# Fitting a minibinder to a gamma carbonic anhydrase family protein

The surface this binder covers has two parts: a helix with exposed methionines, and a neighbouring patch of strands and loops bearing hydrophobic side chains and lysines. It belongs to a gamma carbonic anhydrase family protein from Aquirhabdus, and a 64-residue minibinder lays two helices across it.

Target sequence: MLYCFEEYCPTTTVDSAETAWEGWVADSAAVIGQVRLGQSVSVWFGAVIRGDNALIEIGDFSNIQENSVLHTDAGITLSIGQYVTVGHQVTLHGCQIGDNSLIGINAVILNHAVIGKNCIIGANALIPERMVIPDNSIVMGSPGKIVKPASEAVEAMIRMSALHYAEHCKRFKTGLRIHTFE

Starting binder: MSLFEEYLQAMIELFKEVVDEWFDDGMNEDDLRLLEFLRGRMKEEFGVSDEEIESYIEEVKESR

Backbone model:
Amino acid sequence: MLYCFEEYCPTTTVDSAETAWEGWVADSAAVIGQVRLGQSVSVWFGAVIRGDNALIEIGDFSNIQENSVLHTDAGITLSIGQYVTVGHQVTLHGCQIGDNSLIGINAVILNHAVIGKNCIIGANALIPERMVIPDNSIVMGSPGKIVKPASEAVEAMIRMSALHYAEHCKRFKTGLRIHTFE
Amino acid sequence: MSLFEEYLQAMIELFKEVVDEWFDDGMNEDDLRLLEFLRGRMKEEFGVSDEEIESYIEEVKESR
């Protein structure tokens, strides 16, 4: 569901009447207030994106998977680049995530943390406030530790993940229907 | 090839690369953690069996 809060409604980055927004927001997701959704962004079941304090922006071809929570504080833009995969049950709070990065299931990224381009943040990782992860990093653990550089194979895998989810959500857009047992 | 199949092949290629590095790095704990992360994703996202994953490891081992 898309919700306006006071004067703020979610928007898309598609400004032309000739270009349709090709993303998708699952009915059980909540996208609230000052949220900017890029082209072909998908927001999956149970996710909550609450733009009540400051802008939350999500770049083209990014996906926000099941039960993830995106929130921020006043004065702190939460920004997600293009081709980003945010896995299930991730908590993002007031952070910046560079293009073509993958956030593993159940990871937590806190205020003012900066994740570079082409990074993997491992499952259950904790990225503390203000921690800066350079481009092309693989991070594991709680608290997060850079364990090795990300290769071109990492970059390719994450790009394919993003393209897959952008295409896959079209199947949900048209093929999903309510079912009842009698 | 479909996007799903291309995604799977990219995942397999990355997995094999890390297996090769794991052997080169003396089977260290950080490489193993990454391998287990990738293994989990292949099983969850693609339904890849444990037998298939072991075959990828054997392919790398045999190519050395």

All structures and effects on binding here come from prediction, with nothing measured in a laboratory. Each round mutates the parent sequence, meaning the best binder so far, and is compared with it. Residues numbered up to 64 are the binder's, and all higher numbers are the target's.

## The edges of the interface

Problem 1. Is the variant with methionine in place of Leu3, serine in place of Phe4, isoleucine in place of Asp25 and alanine in place of Glu45 predicted to lose affinity?

Solution. Yes, a large loss is predicted, and no reliable complex emerges. In the parent, Leu3 and Phe4 cover His164 from the first helix, Glu45 hydrogen-bonds to Tyr165 from the second, and Asp25 has no steady partner. Serine and alanine may be too short to keep those contacts. The parent stays.

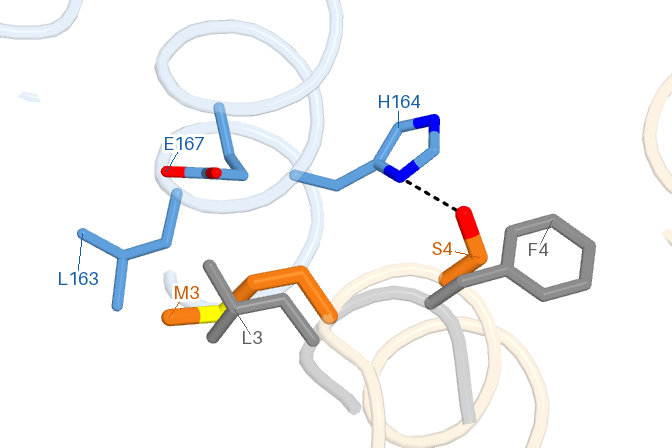
Methionine at 3 and serine at 4 near Leu163, His164 and Glu167, with old side chains gray, new ones orange and target residues blue. These views use one predicted model apiece and draw its polar contacts as dashes; the discussion ignores those that don't recur across predictions.

Problem 2. Classify asparagine in place of Asp30 with glutamine in place of Arg33 as enhancing, reducing or neutral for predicted affinity.

Solution. Affinity-enhancing, in the model, and both mutations are carried forward. On the second helix, Asn30 trades a salt bridge with Lys145 for a hydrogen bond to the backbone of Val147. Gln33 lies against Met140 as arginine did. Neutral amides may suit this partly hydrophobic edge, though neither is tested alone.

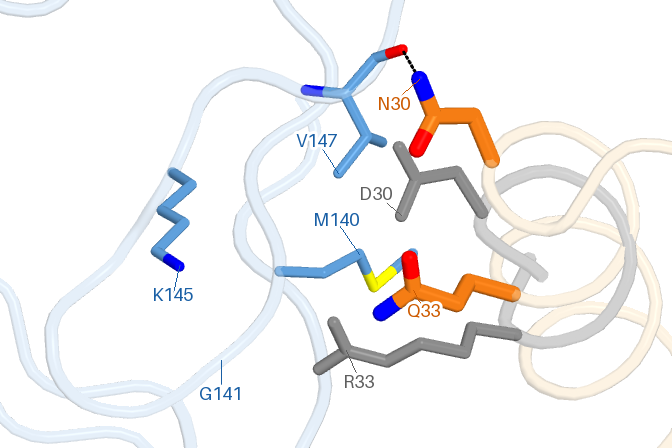
Asparagine at 30 and glutamine at 33 beside Met140, Lys145 and Val147.

Problem 3. In which direction do isoleucine in place of Leu3, tyrosine in place of Phe4, glutamine in place of Glu6 and valine in place of Leu34 push predicted binding?

Solution. Upward, and all four join the parent sequence. Ile3 adds His164 to the parent's contacts with Leu163 and Glu167. Tyr4 still meets His164, Gln6 meets Met160, and Val34 keeps Ile138, Met140 and Lys148. Such similar contacts do little to explain the gain.

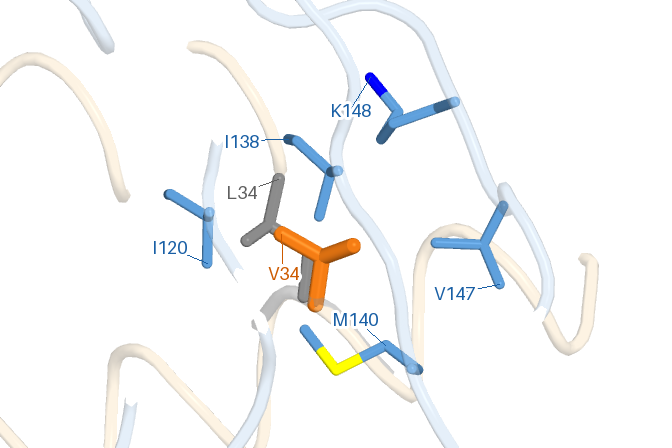
Valine at 34 among Ile138, Met140 and Lys148.

## Along the target's helix

Problem 4. Should I expect phenylalanine in place of Tyr7, histidine in place of Met11, phenylalanine in place of Leu14 and methionine in place of Glu21 to boost binding?

Solution. No, expect a steep decline, so the parent stands. Lacking a hydroxyl, Phe7 loses the hydrogen bond to Ser161, and it also leaves Met157. Met21 cannot form the salt bridge to Lys148. His11 keeps Met157 and Phe14 reaches Ile138, but Val34 loses Ile138 and Phe37 loses Leu102. The missing polar bonds plausibly contribute.

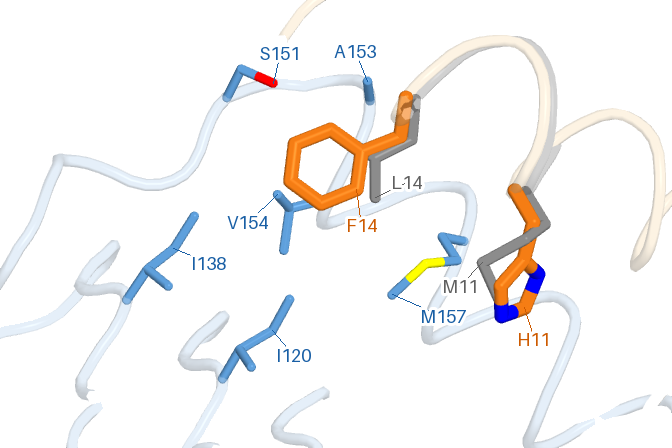
Histidine at 11 and phenylalanine at 14 near Ile138, Ala153, Val154 and Met157.

Problem 5. Briefly, what is the expected effect of isoleucine in place of Gln6 with arginine in place of Glu21?

Solution. They are expected to diminish binding greatly, and the binder finds no dependable placement. Gln6 had rested on Met160, and Glu21 had paired with Lys148. Arginine brings a positive charge toward that lysine, making repulsion a likely cause. Both are dropped.

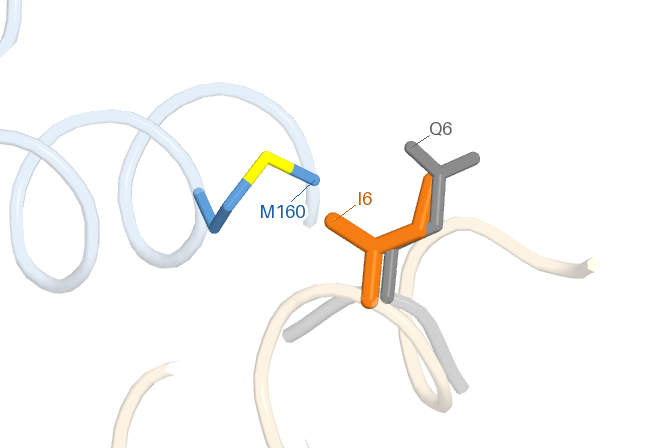
Isoleucine at 6 beside Met160, overlaid on the parent's pose.

Problem 6. Do arginine in place of Tyr4, tyrosine in place of Ala10, glutamate in place of Leu14 and isoleucine in place of Glu17 give a predicted gain of affinity?

Solution. No, predicted affinity falls, and the parent is kept. Arg4 retains His164 and Tyr10 adds Ala156. Glu14 takes over the Ser151 hydrogen bond that Ile17 cannot make, but abandons Ala153 and Met157, and Asn30 loses its bond to Val147. A charge probably fits poorly on leucine's hydrophobic seat.

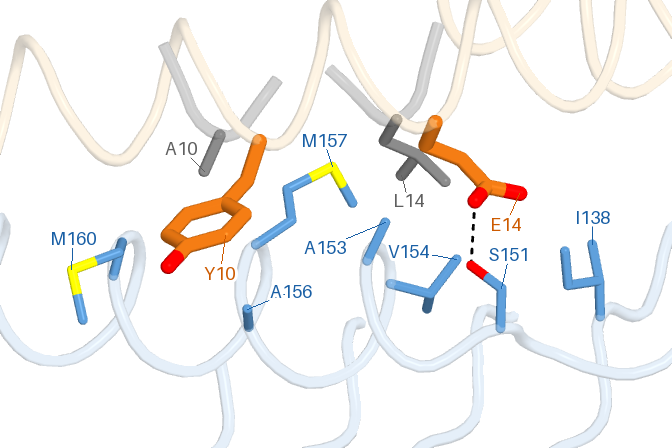
Tyrosine at 10 and glutamate at 14 near Ser151, Val154, Ala156, Met157 and Met160.

## Where helix and strands meet

Problem 7. Does the model lose affinity with arginine in place of Gln6, isoleucine in place of Glu21, methionine in place of Phe37 and tryptophan in place of Arg41?

Solution. Yes, modelled affinity drops sharply, leaving no trustworthy complex. Phe37 had spread over Leu102, Ile120, Gly122, Ala123 and Met140, with Arg41 also on Leu102. Flexible methionine may cover that flat patch poorly, and Ile21 removes the charge facing Lys148. None is retained.

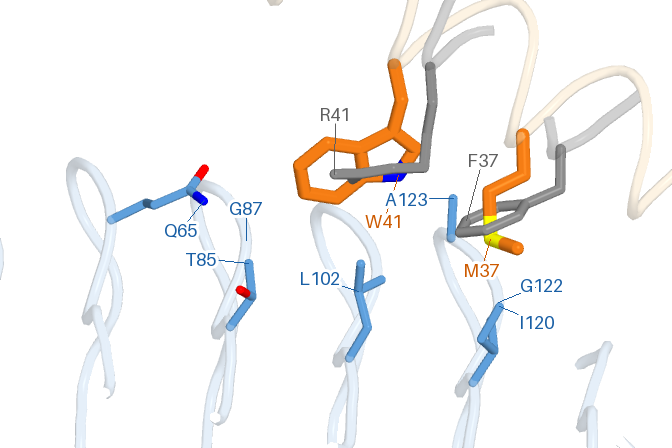
Methionine at 37 and tryptophan at 41 near Leu102, Ile120, Gly122 and Ala123.

Problem 8. How would you classify the predicted effect of phenylalanine in place of both Leu14 and Arg41, leucine in place of Glu17 and valine in place of Glu45?

Solution. Strongly affinity-reducing, by prediction, so the parent remains. Leu17 and Val45 give up the hydrogen bonds to Ser151 and Tyr165. Phe41 stays on Leu102 and Phe14 extends to Ile120, while Val34 and Phe37 shed contacts. Added hydrophobic bulk apparently does not make up for these losses.

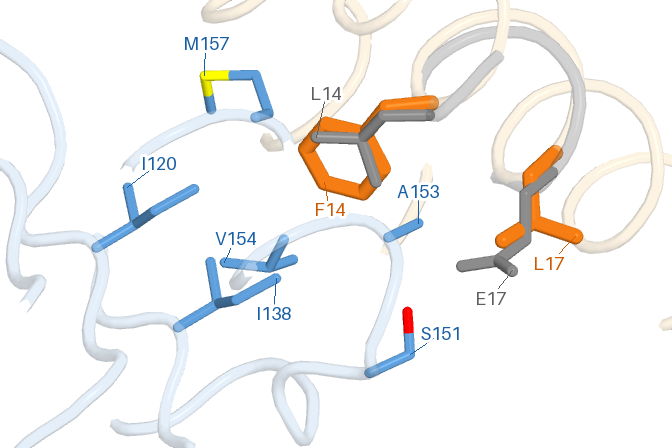
Phenylalanine at 14 and leucine at 17 near Ile120, Ser151, Ala153 and Met157.

## The faces of the two binder helices

Problem 9. Which way does predicted binding move with alanine in place of Ile3, leucine in place of Tyr4, glutamate in place of Gln6 and lysine in place of Tyr7?

Solution. Far downward, with no settled binding mode, and the set is discarded. Glu6 merely restores the starting residue. The other three mutations strip a branched side chain and two rings from around His164, along with the Ser161 hydrogen bond, which probably loosens this end of the helix.

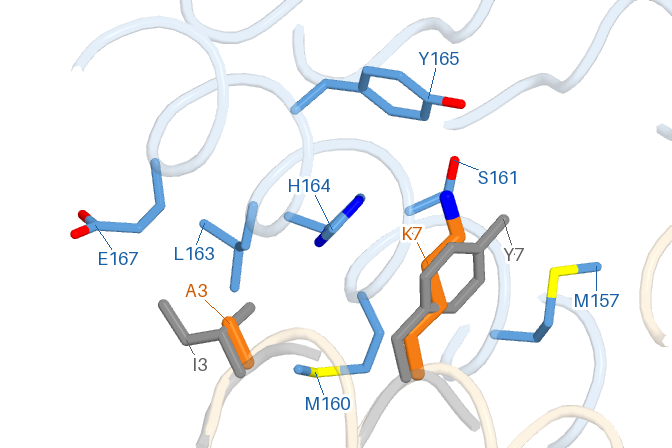
Alanine at 3 and lysine at 7 near Met160, Ser161, Leu163 and His164, overlaid on the parent's pose.

Problem 10. Should I expect a boost from methionine in place of Tyr7, threonine in place of Leu14, glutamine in place of Glu21 and tryptophan in place of Phe37?

Solution. No, expect much weaker binding, as the model cannot place the binder with confidence. The bond to Ser161, the packing on Val154, the pairing with Lys148 and the fit over Gly122 are all at risk together, so blame cannot be assigned. The parent is unchanged.

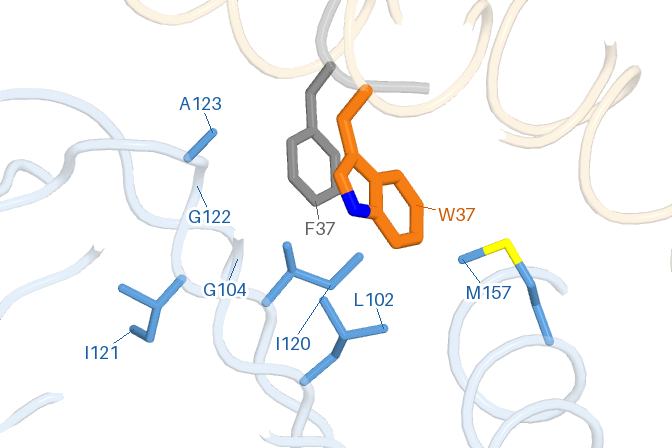
Tryptophan at 37 near Leu102, Ile120, Gly122 and Ala123.

Problem 11. In short, what is expected from tryptophan in place of both Tyr7 and Leu14, leucine in place of Asn30 and valine in place of Gln33?

Solution. Binding is expected to diminish severely, and the complex becomes uncertain. Two large rings may crowd the target helix around Met157, where Tyr7 and Leu14 had rested. Leucine's side chain also cannot reproduce Asn30's hydrogen bond to Val147. All four are set aside.

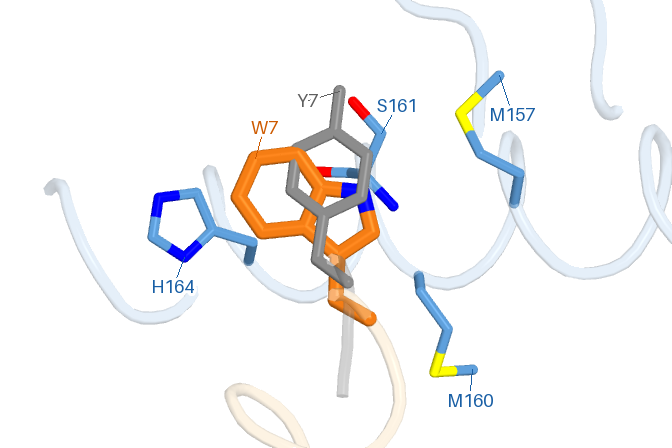
Tryptophan at 7 beside Met157, Met160, Ser161 and His164.

Problem 12. Is the combination of histidine in place of Tyr7, isoleucine in place of Met11, lysine in place of Leu14 and asparagine in place of Asp31 a predicted gain?

Solution. No, it greatly reduces predicted affinity and yields no convincing pose. Three of the replaced residues had packed on Met157, and Asp31 had formed a salt bridge with Lys148. A charged Lys14 and a neutral Asn31 seem mismatched to those partners. The parent holds.

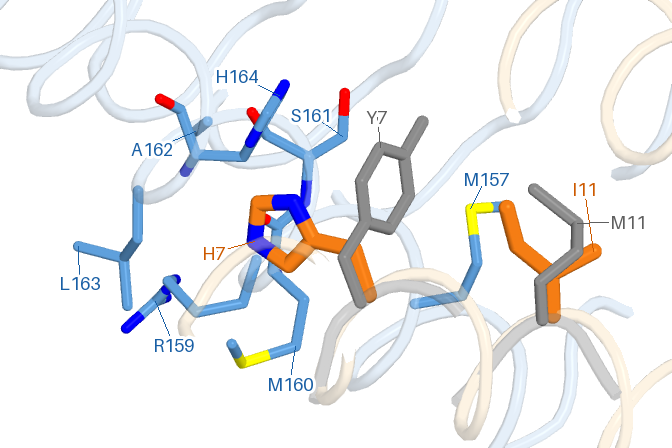
Histidine at 7 and isoleucine at 11 near Met157, Ser161 and His164, overlaid on the parent's pose.

## Hydrophobic patches and their polar rim

Problem 13. Is affinity predicted to fall with phenylalanine in place of both Leu14 and Arg41?

Solution. Yes, a loss is predicted, though milder than in round 8, which also replaced Glu17 and Glu45. Phe14 adds Ile120 and Ile138 to leucine's contacts and Phe41 keeps Leu102, but Phe37 loses Leu102. More contacts need not mean a better fit, and the larger ring at 14 may crowd the interface. Neither is kept.

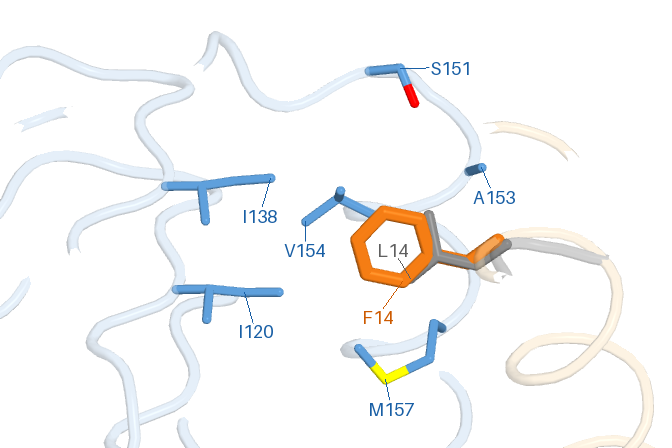
Phenylalanine at 14 among Ile120, Ile138, Ala153, Val154 and Met157.

Problem 14. Classify the predicted effect of phenylalanine in place of both Gln6 and Leu14, alanine in place of Val34 and arginine in place of Phe37.

Solution. Heavily affinity-reducing in the model, with no reliable pose. Val34 and Phe37 had together covered Ile120, Ile138 and Met140. Shrinking one and charging the other probably leaves these hydrophobic strands poorly matched. The parent continues.

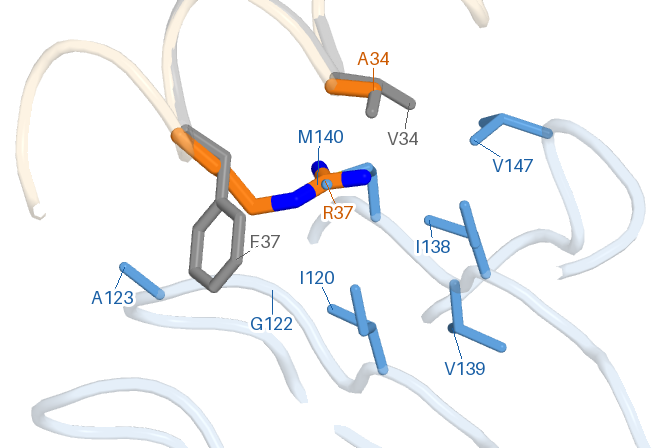
Alanine at 34 and arginine at 37 near Ile120, Ile138 and Met140, overlaid on the parent's pose.

Problem 15. Where do glycine in place of Ala10 and aspartate in place of Glu45 push predicted binding?

Solution. Steeply downward, leaving the placement unresolved, and both are rejected. Glycine removes the methyl group touching Met157 and Met160 and tends to destabilize helices. Aspartate may be too short to reach Tyr165. Either could account for the result.

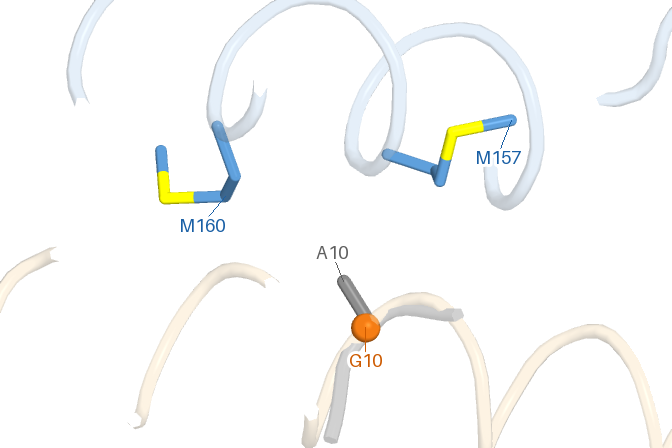
Glycine at 10 beside Met157 and Met160.

Problem 16. Should I expect aspartate in place of Glu21, tyrosine in place of Arg41, methionine in place of Val48 and threonine in place of Ser49 to boost binding?

Solution. Yes, a boost is predicted, and this variant becomes the parent sequence. Asp21 keeps the salt bridge and now packs against Lys148, as does Val18. Tyr41 spans Leu102 and Met157, although Phe37 leaves Leu102 and Tyr7 leaves Met157. The loop residues 48 and 49 have no lasting target contact. The snugger fit at Lys148 and the bridging ring may both help.

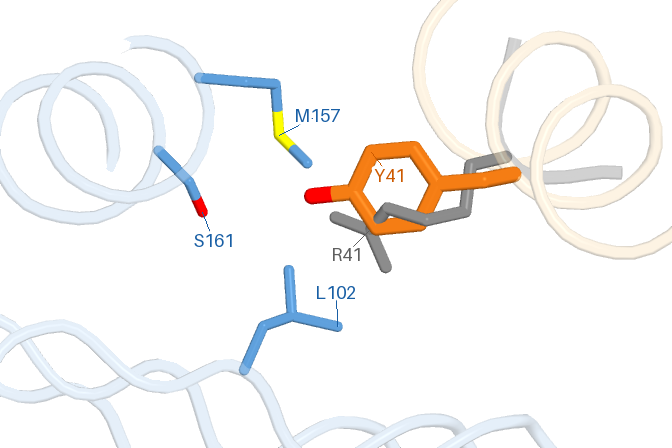
Tyrosine at 41 near Leu102, Met157 and Ser161.

Problem 17. What is the expected effect of phenylalanine in place of Tyr4, arginine in place of Tyr7, alanine in place of Asp31 and methionine in place of Phe37?

Solution. They are expected to diminish binding greatly, and are dropped. Phe4 slips off His164, Arg7 loses Ser161, Ala31 loses Lys148, and Met37 no longer covers Gly122 or Ala123. Ile3 and Gln6 lose contacts too, suggesting that the start of the first helix pulls away.

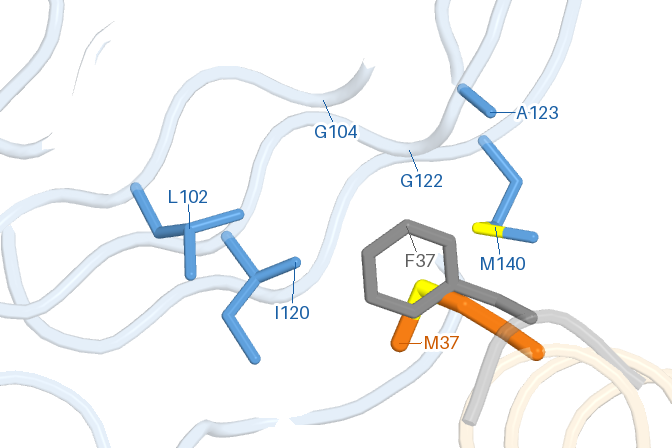
Methionine at 37 near Ile120, Gly122, Ala123 and Met140.

Problem 18. Do leucine in place of Tyr7, asparagine in place of Leu14, valine in place of Gln33 and tryptophan in place of Tyr41 raise predicted affinity?

Solution. No, they lower it considerably in the model, and the parent stays. Val33 adds Val147 and Trp41 adds Ser161. However, Leu7 keeps tyrosine's packing without its hydrogen bond, Asn14 loses Val154, and Gln6 and Asp21 lose packing contacts. These losses probably outweigh the additions.

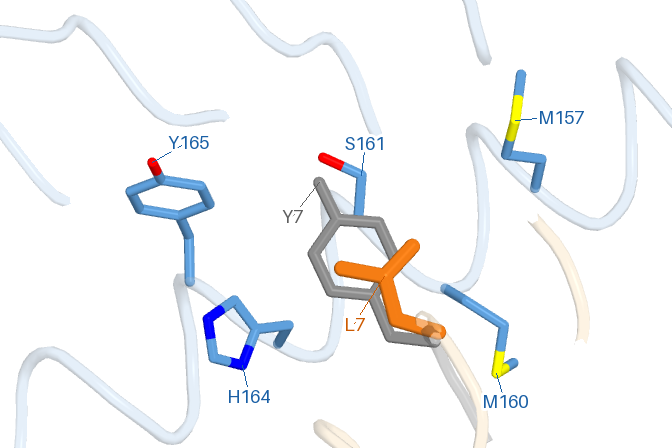
Leucine at 7 beside Met160, Ser161 and His164.

## The whole interface

The best design comes from round 16 and also carries the mutations of rounds 2 and 3. It is predicted to bind far better than the start, with a confidently modelled interface.

Final binder: MSIYEQYLQAMIELFKEVVDDWFDDGMNENDLQVLEFLRGYMKEEFGMTDEEIESYIEEVKESR

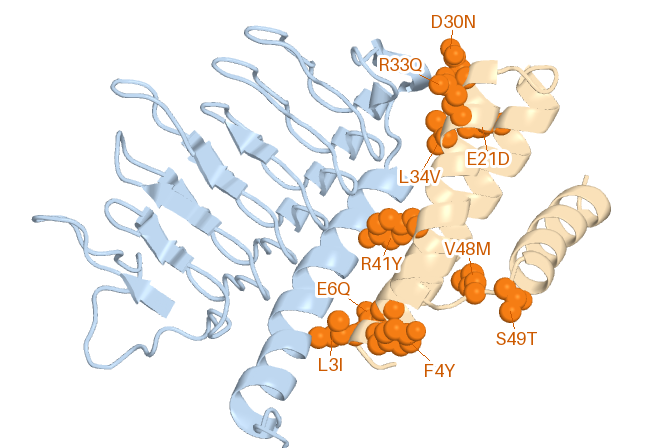
The final complex, with the target pale blue, the binder pale orange and side chains that differ from the start as orange spheres.

Because mutations come in groups, each preference below is an inference. Along the target's helix, the predictions favor Tyr7, whose ring packs while its hydroxyl bonds to Ser161, and medium-sized, nonpolar Leu14 on Ala153, Val154 and Met157. Ile3 and Tyr4 cover His164, and Ala10 and Met11 rest on Met157.

Over the strands and loops, they favor Phe37 on Ile120, Gly122, Ala123 and Met140, flanked by Val34 and by Tyr41, which reaches from Leu102 to Met157. Around the rim they favor acids at 21 and 31 for Lys148, amides at 30 and 33, and glutamates at 17, 44 and 45 for hydrogen bonds to Ser151, His88 and Tyr165, respectively.

The predictions argue against replacing Tyr7 or Phe37, putting bulky or polar residues at 14, removing the negative charges near Lys148, and trading the rim's hydrogen bonds for hydrophobic bulk.